A helical minibinder against Cu-Zn superoxide dismutase

This site posed a problem of mixed chemistry. On one side lay a hydrophobic helix rich in phenylalanine, valine and alanine. On the other lay a strand and several loops, where charged side chains and backbone groups mingled with nonpolar patches. A binder had to cover greasy surface while offering partners to any polar groups it shielded from water.

The target was superoxide dismutase [Cu-Zn] from Burkholderiales, possibly one domain of the full protein: MKKHAFLAVAGLFALSGCAMMRPVPIAVADVQPTQGNSAHGTVTFVERSGKIMADVELQGLRPGQHGIHIHEKGDCSAPDATSAGGHYNPTNEPHGAPDADKRHAGDFGNVTADASGNVSQKITVDTWRLGMTKVAQNTIAGRALVVHADPDDLASQPAGNSGKRVACGVITMQ

The starting binder had 78 residues arranged in three helices: MSEEEEEELIRRASEIVIELVRRYRERLLSAGVEEEERKDMLYRSARVIQGILSKRGILSLRVAMRVLKNVFRWIAKQ

Modelled complex:
Amino acid sequence: MKKHAFLAVAGLFALSGCAMMRPVPIAVADVQPTQGNSAHGTVTFVERSGKIMADVELQGLRPGQHGIHIHEKGDCSAPDATSAGGHYNPTNEPHGAPDADKRHAGDFGNVTADASGNVSQKITVDTWRLGMTKVAQNTIAGRALVVHADPDDLASQPAGNSGKRVACGVITMQ
Amino acid sequence: MSEEEEEELIRRASEIVIELVRRYRERLLSAGVEEEERKDMLYRSARVIQGILSKRGILSLRVAMRVLKNVFRWIAKQ
């Protein structure tokens, strides 16, 4: 590792002083149902103090647990959302629980739909694996938020046996 | 690069980034920035540094993420 490269980073850090006064990053996914499904809603992401909080508001789900993940491609155009690719995994890790040492960067675990098929839930994850802005190579911006038919079992490879993708939305910075 | 070499790189890079963030913390303290906002600014600065290091190819993304984990652990204790 070159000392001159680190000194250049220190210079950029000083020039970025004004950026520290900017509002916290916010991103939104407008989640729409895949073919034959009714699940829809909004997921709002806020990055603050080394964490991403995802505020999940969904409707039209079967009651019970549903896997929820960041997928690598911001492309919900396929009728079954296969266009979104797999879980976002820029460091080639296995699938895991959101609090596991080894997991996909996009592994957000589960949400729970109540008896009426509604989710109102917050997910908080450590963000050293993910960023929200284009400065981060490992950004969630422009990727897809996908909701699955079945629970993420937090262990099965490659996707926690979460079943079909029932809703998808592209994550857009605000 | 061997695992041992990678771990040494992570350790050394973490020390350098922590020192940069520590100096920024001192400036924020001198400017009277309150604890909650100060910590948030430290976390954001560390992410910017990590992003630059990985995008410029100075550190691989894997190494840069490990460095950021170490820096975040340090910030949490401040």

All structures were predicted, and changes in binding were judged by a computed score for the interface, with nothing measured in the lab. Each candidate was made from the baseline, the best design up to that point, and compared with it. Mutations always refer to the binder.

Candidate 1. I16V/K69E was about level with the starting design by the score, so the baseline stood. In helix 1, binder Ile16 had rested against target Phe6, and valine kept that contact with one carbon fewer. In helix 3, binder Lys69 had lain against target Trp128, as did the glutamate that replaced it. The tolerated charge reversal suggested that this contact did not require a positive charge, although the two mutations could have offset each other.

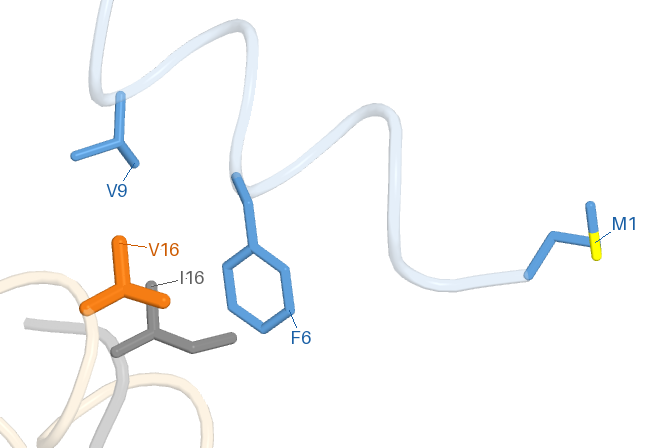
I16V is shown with target Met1, Phe6 and Val9, with the old side chain in gray, the new one in orange and the target's residues in blue. These views use one predicted model apiece and draw its polar contacts as dashes; the description keeps to bonds found in a majority of the models.

Candidate 2. R47N/L53W made no appreciable difference to the score and was not kept. Binder Arg47, in helix 2, had formed a salt bridge with target Glu47 and hydrogen bonds to the side chain and backbone of target Thr127. The shorter asparagine retained only a hydrogen bond to Thr127. Further along the helix, replacing Leu53 with tryptophan traded target Phe6 for Met1 and Ala5 while keeping Val9. A few contacts elsewhere disappeared, and the large ring may have compensated for the losses.

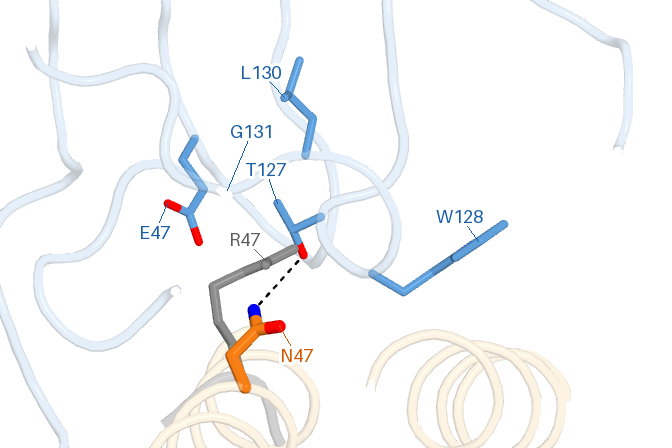
R47N is shown beside target Glu47, Thr127 and Trp128.

Candidate 3. R47K/K69M was inferior by the score and was discarded. Lysine preserved the charge at binder position 47 but lacked arginine's branched array of hydrogen-bond donors, which had faced target Glu47 and Thr127. Methionine removed the charge beside target Trp128. The binder could not be placed reliably in the prediction, so the new contacts were unknown, and neither mutation could be blamed alone.

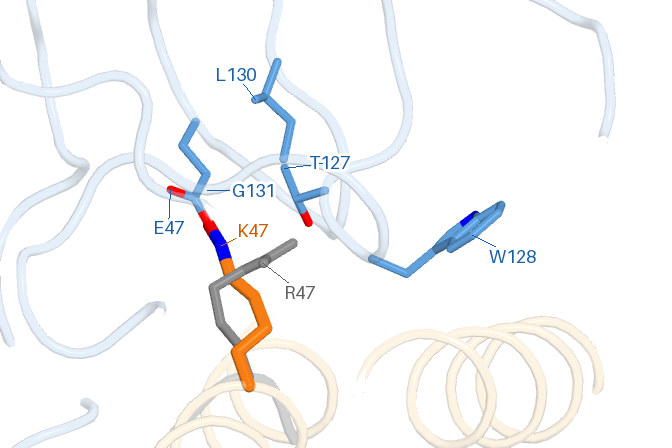
R47K is shown near target Glu47, Thr127 and Trp128.

Candidate 4. R47Q/M65Q proved superior by the score and became the baseline. Binder Gln47 gave up arginine's salt bridge and only grazed the target around Glu47, Thr127 and Val135. In helix 3, binder Met65 had touched target Thr91 and Arg129, whereas glutamine lay against Trp128 and Arg129. A neutral amide can both donate and accept hydrogen bonds, which may suit these loops. Still, the contacts did not clearly explain the gain, and the credit belonged to the pair.

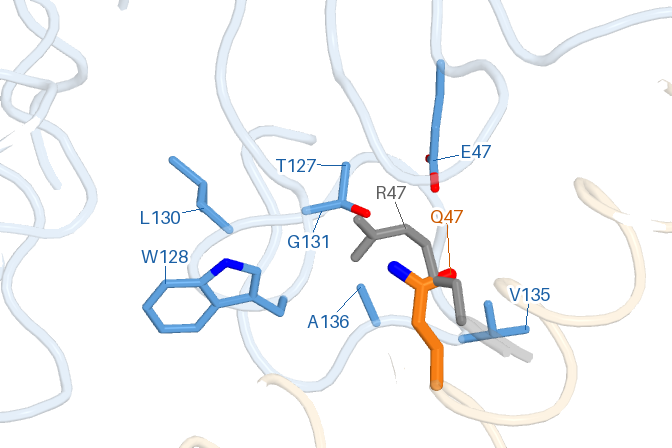
R47Q is shown among target Glu47, Thr127, Gly131, Val135 and Ala136.

Candidate 5. With R44Y, the design was far superior by the score, and tyrosine joined the two glutamines in a new baseline. Binder Arg44, in helix 2, had touched target Pro25 in the preceding baseline. Tyrosine instead settled against target Arg22 and Val135. Its ring plausibly offered both a broad packing surface, while the mutation also removed a positive charge near that arginine. Elsewhere, binder Leu9, Leu20 and Glu37 gained contacts with target Met1, Ala10 and Met21, respectively.

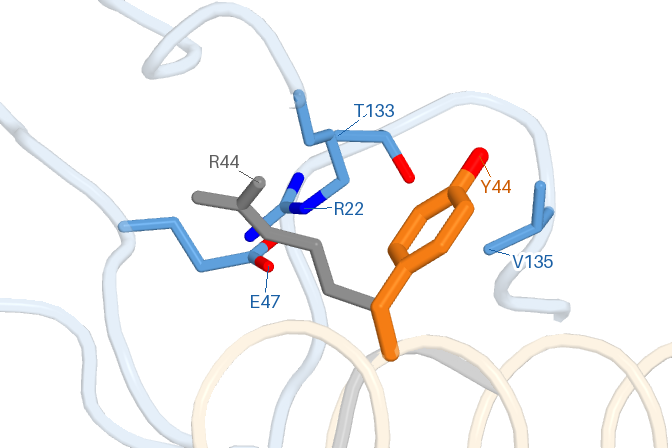
R44Y is shown with target Arg22, Glu47, Thr133 and Val135, with the old binder laid onto the new pose.

Candidate 6. Y44L gave a design inferior by the score, so tyrosine stayed. Leucine still reached target Arg22 and Val135, but binder Leu9, Asp40 and Leu53 lost their packing against target Met1, Ser49 and Phe6, respectively. Hydrophobicity alone was apparently insufficient at position 44. A long, flat side chain may have seated the helices better than a short, branched one.

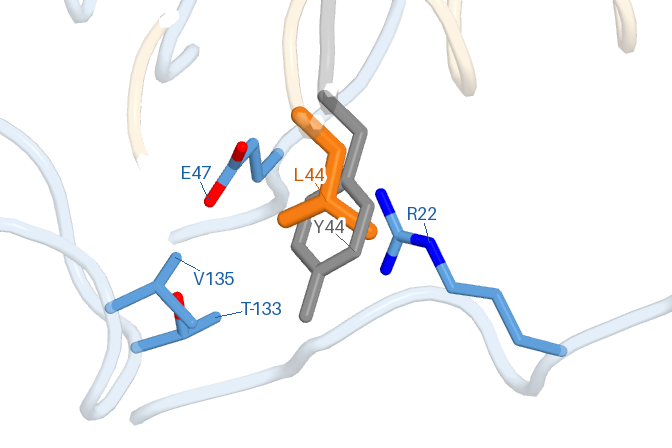
Y44L is shown beside target Arg22 and Val135.

Candidate 7. Q50N was inferior to the baseline by the score and was set aside. Binder Gln50, in helix 2, had only brushed target Asn138, while asparagine formed a hydrogen bond to target Gln137. The binder shifted, however: helix 2 picked up target Leu12, Leu15 and Met20, and helix 1 lost contacts with target Met1, Phe6 and Ala10. The new hydrogen bond seemed not to repay that rearrangement.

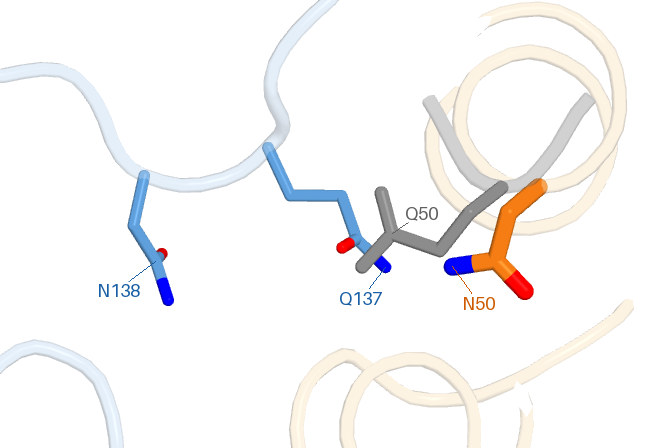
Q50N is shown with target Gln137 and Asn138.

Candidate 8. K69L came out far inferior by the score, and lysine was retained. Both side chains lay against target Trp128, and the only contact lost was the distant one between binder Leu9 and target Met1. The contacts did not account for so large a drop. Since glutamate had been tolerated in candidate 1, one possibility was that position 69 favored a chain with a water-compatible tip, even beside an aromatic ring.

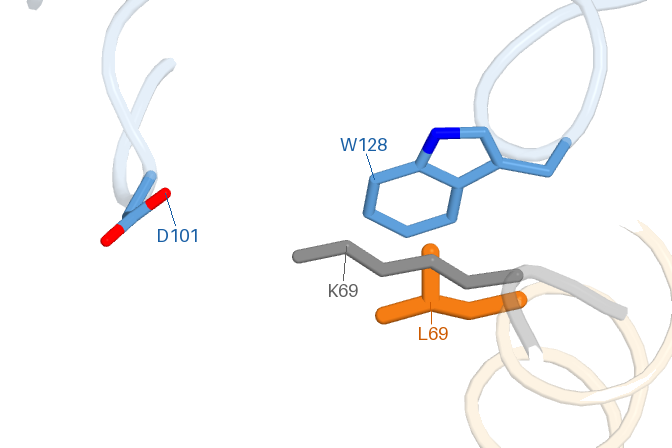
K69L is shown with target Asp101 and Trp128.

Candidate 9. The pair L9M/Q65L was far inferior by the score and went no further. In the baseline, Leu9 of binder helix 1 touched target Met1, while binder Gln65 lay against target Trp128 and Arg129 and hydrogen-bonded to the latter's backbone. A leucine side chain cannot make that bond, which offered a plausible cause. The candidate's placement was too uncertain to confirm this, and L9M might also have contributed.

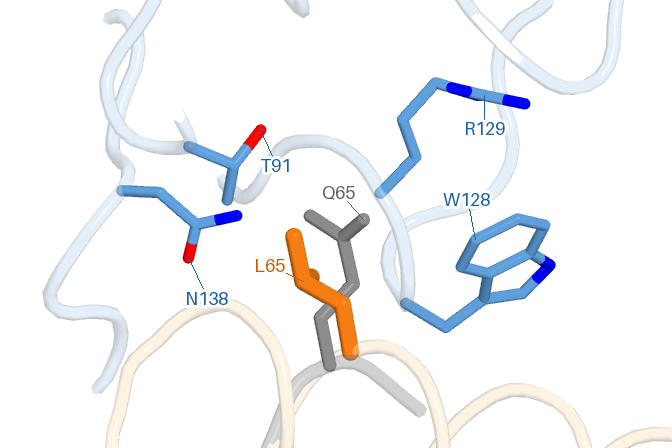
Q65L is shown with target Thr91, Trp128, Arg129 and Asn138, with the variant laid onto the earlier design's pose.

Candidate 10. Q50R was inferior by the score, leaving the baseline unchanged. Arginine reached target Gln137, in place of glutamine's faint contact with target Asn138. Meanwhile, binder Asp40 lost its salt bridge to target Arg48, and binder Lys55 lost its hydrogen bond to the backbone of target Lys134. As with asparagine, closer engagement from position 50 appeared to come at the expense of contacts elsewhere.

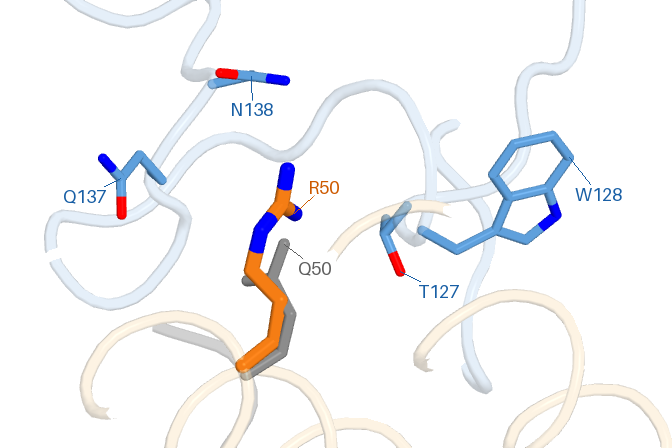
Q50R is shown near target Thr127, Trp128, Gln137 and Asn138.

Candidate 11. Y43W made the design far inferior by the score and was dropped. Binder Tyr43, in helix 2, had covered target Ser49 and Gly50, and tryptophan covered the same pair. One helical turn away, however, binder Asp40 lost its salt bridge to target Arg48 and its packing against Arg48 and Ser49. The bulkier ring may have kept this end of the helix from fitting closely against the loop.

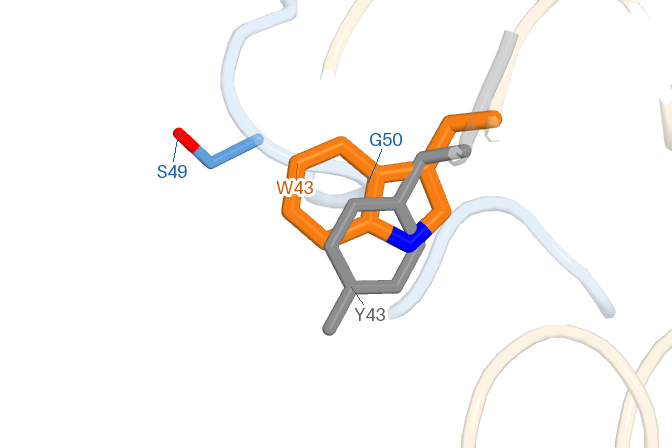
Y43W is shown beside target Ser49 and Gly50.

Candidate 12. D40G was far inferior by the score, so aspartate remained. From helix 2, binder Asp40 had formed salt bridges with target Arg22 and Arg48 and a hydrogen bond to the backbone of target Ser49. Glycine made no consistent contact, and the hydrogen bond from binder Gln47 to target Thr127 was among the further losses. Removing a carboxylate from between two arginines was the likely cause, perhaps compounded by glycine's tendency to loosen helices.

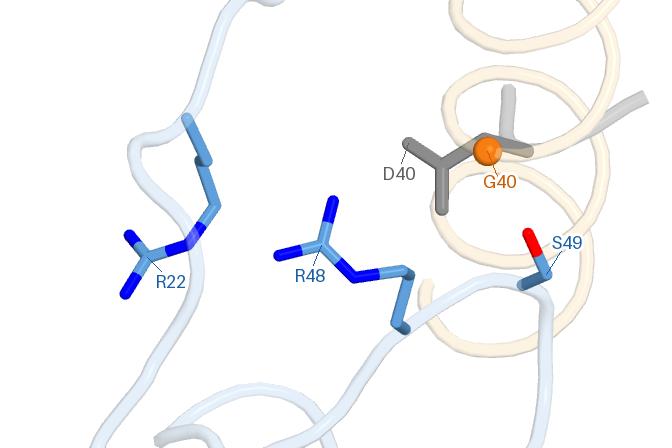
D40G is shown with target Arg22, Arg48 and Ser49.

Candidate 13. Together, Y43R/L61E were far inferior by the score, and neither was adopted. Binder Arg43 still touched target Ser49 and Gly50, but the salt bridge from binder Asp40 to target Arg48 disappeared, possibly disturbed by the added positive charge. Binder Leu61, in helix 3, had nestled among target Pro90, Thr91, Gln137 and Asn138. Glutamate exchanged that packing for a hydrogen bond to Gln137. Either change could have driven the decline.

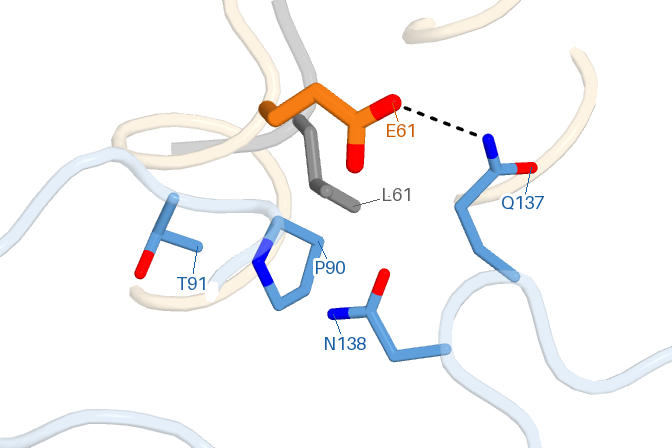
L61E is shown among target Pro90, Thr91, Gln137 and Asn138.

Candidate 14. L61F/K69W yielded a design far inferior by the score, and the baseline held. No dependable binding arrangement was predicted, so explanations remained tentative. Phenylalanine may have been too large for the space binder Leu61 occupied near target Pro90 and Thr91. Tryptophan at binder position 69 removed the charged tip beside target Trp128, as methionine and leucine had done.

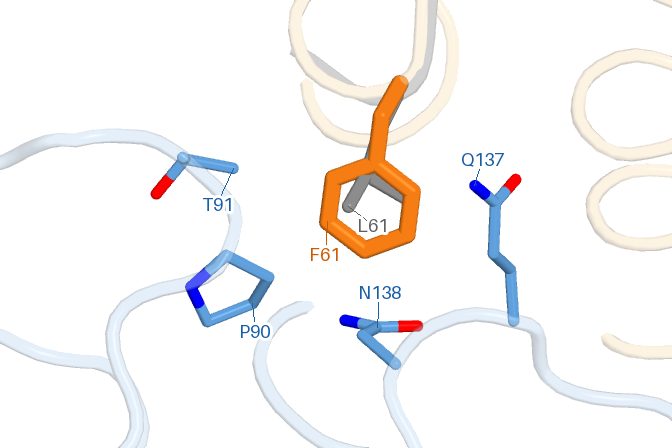
L61F is shown with target Pro90, Thr91, Gln137 and Asn138, with the variant laid onto the earlier design's pose.

Candidate 15. Q47N was inferior by the score and was not carried forward. In this baseline, binder Gln47 hydrogen-bonded to both target Glu47 and Thr127. Asparagine held on to Thr127 but lost Glu47, and binder Lys55 no longer rested against target Gln137. The same amide on a chain one methylene shorter apparently could not span both partners.

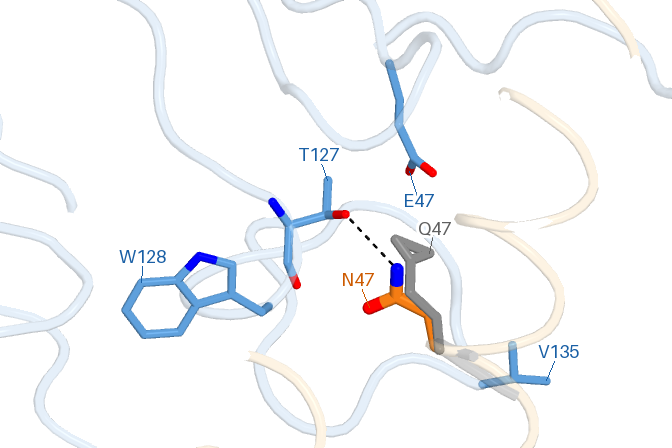
Q47N is shown with target Glu47, Thr127, Trp128 and Val135.

Candidate 16. L9I/Y44F ranked as inferior by the score, so the baseline was kept. Isoleucine at binder position 9 did not maintain leucine's contact with target Met1. Phenylalanine at position 44 preserved the packing against target Arg22 and Val135 but lacked tyrosine's hydroxyl. The decline could have reflected either change, so it did not establish that the hydroxyl mattered.

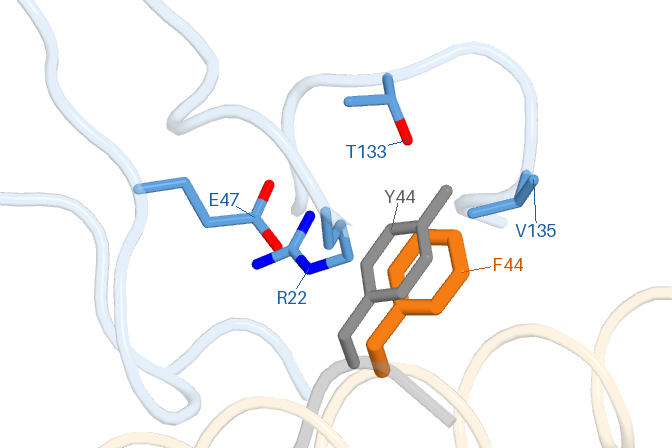
Y44F is shown near target Arg22, Glu47, Thr133 and Val135.

The best design overall was candidate 5, carrying R44Y/R47Q/M65Q. It was far superior to the start by the score, and its interface was predicted with confidence.

Its sequence was: MSEEEEEELIRRASEIVIELVRRYRERLLSAGVEEEERKDMLYYSAQVIQGILSKRGILSLRVAQRVLKNVFRWIAKQ

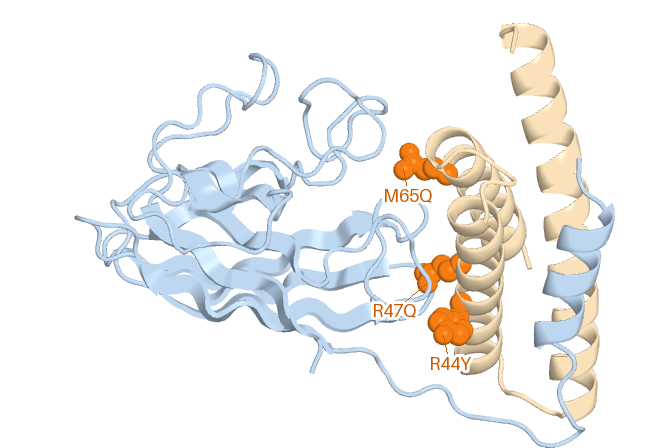
The whole final complex is shown with the target in pale blue, the binder in pale orange and the side chains that differ from the start as orange spheres.

The predictions favored a binder whose helix 2 combined aromatic packing with well-placed polar groups. Position 40 called for aspartate between target Arg22 and Arg48. Tyrosine did best at position 43, over target Ser49 and Gly50, and at position 44, against target Arg22 and Val135, where it gave the only gain traceable to a single mutation. Position 47 favored an amide long enough to reach both target Glu47 and Thr127.

On helix 3, the favored set was leucine at 61 near target Pro90, glutamine at 65 beside the backbone of target Arg129, and a charged side chain such as lysine at 69 along target Trp128. The evidence for positions 61 and 65 came only from paired mutations. Nonpolar residues on helices 1 and 2 completed the modelled interface by covering the target's hydrophobic helix.

The predictions argued against removing the carboxylate at binder position 40, enlarging the ring at 43, shortening the amide at 47 or making 69 hydrophobic. They also favored leaving the lightly engaged binder Gln50 alone, since both replacements gained a local contact while sacrificing others across the interface.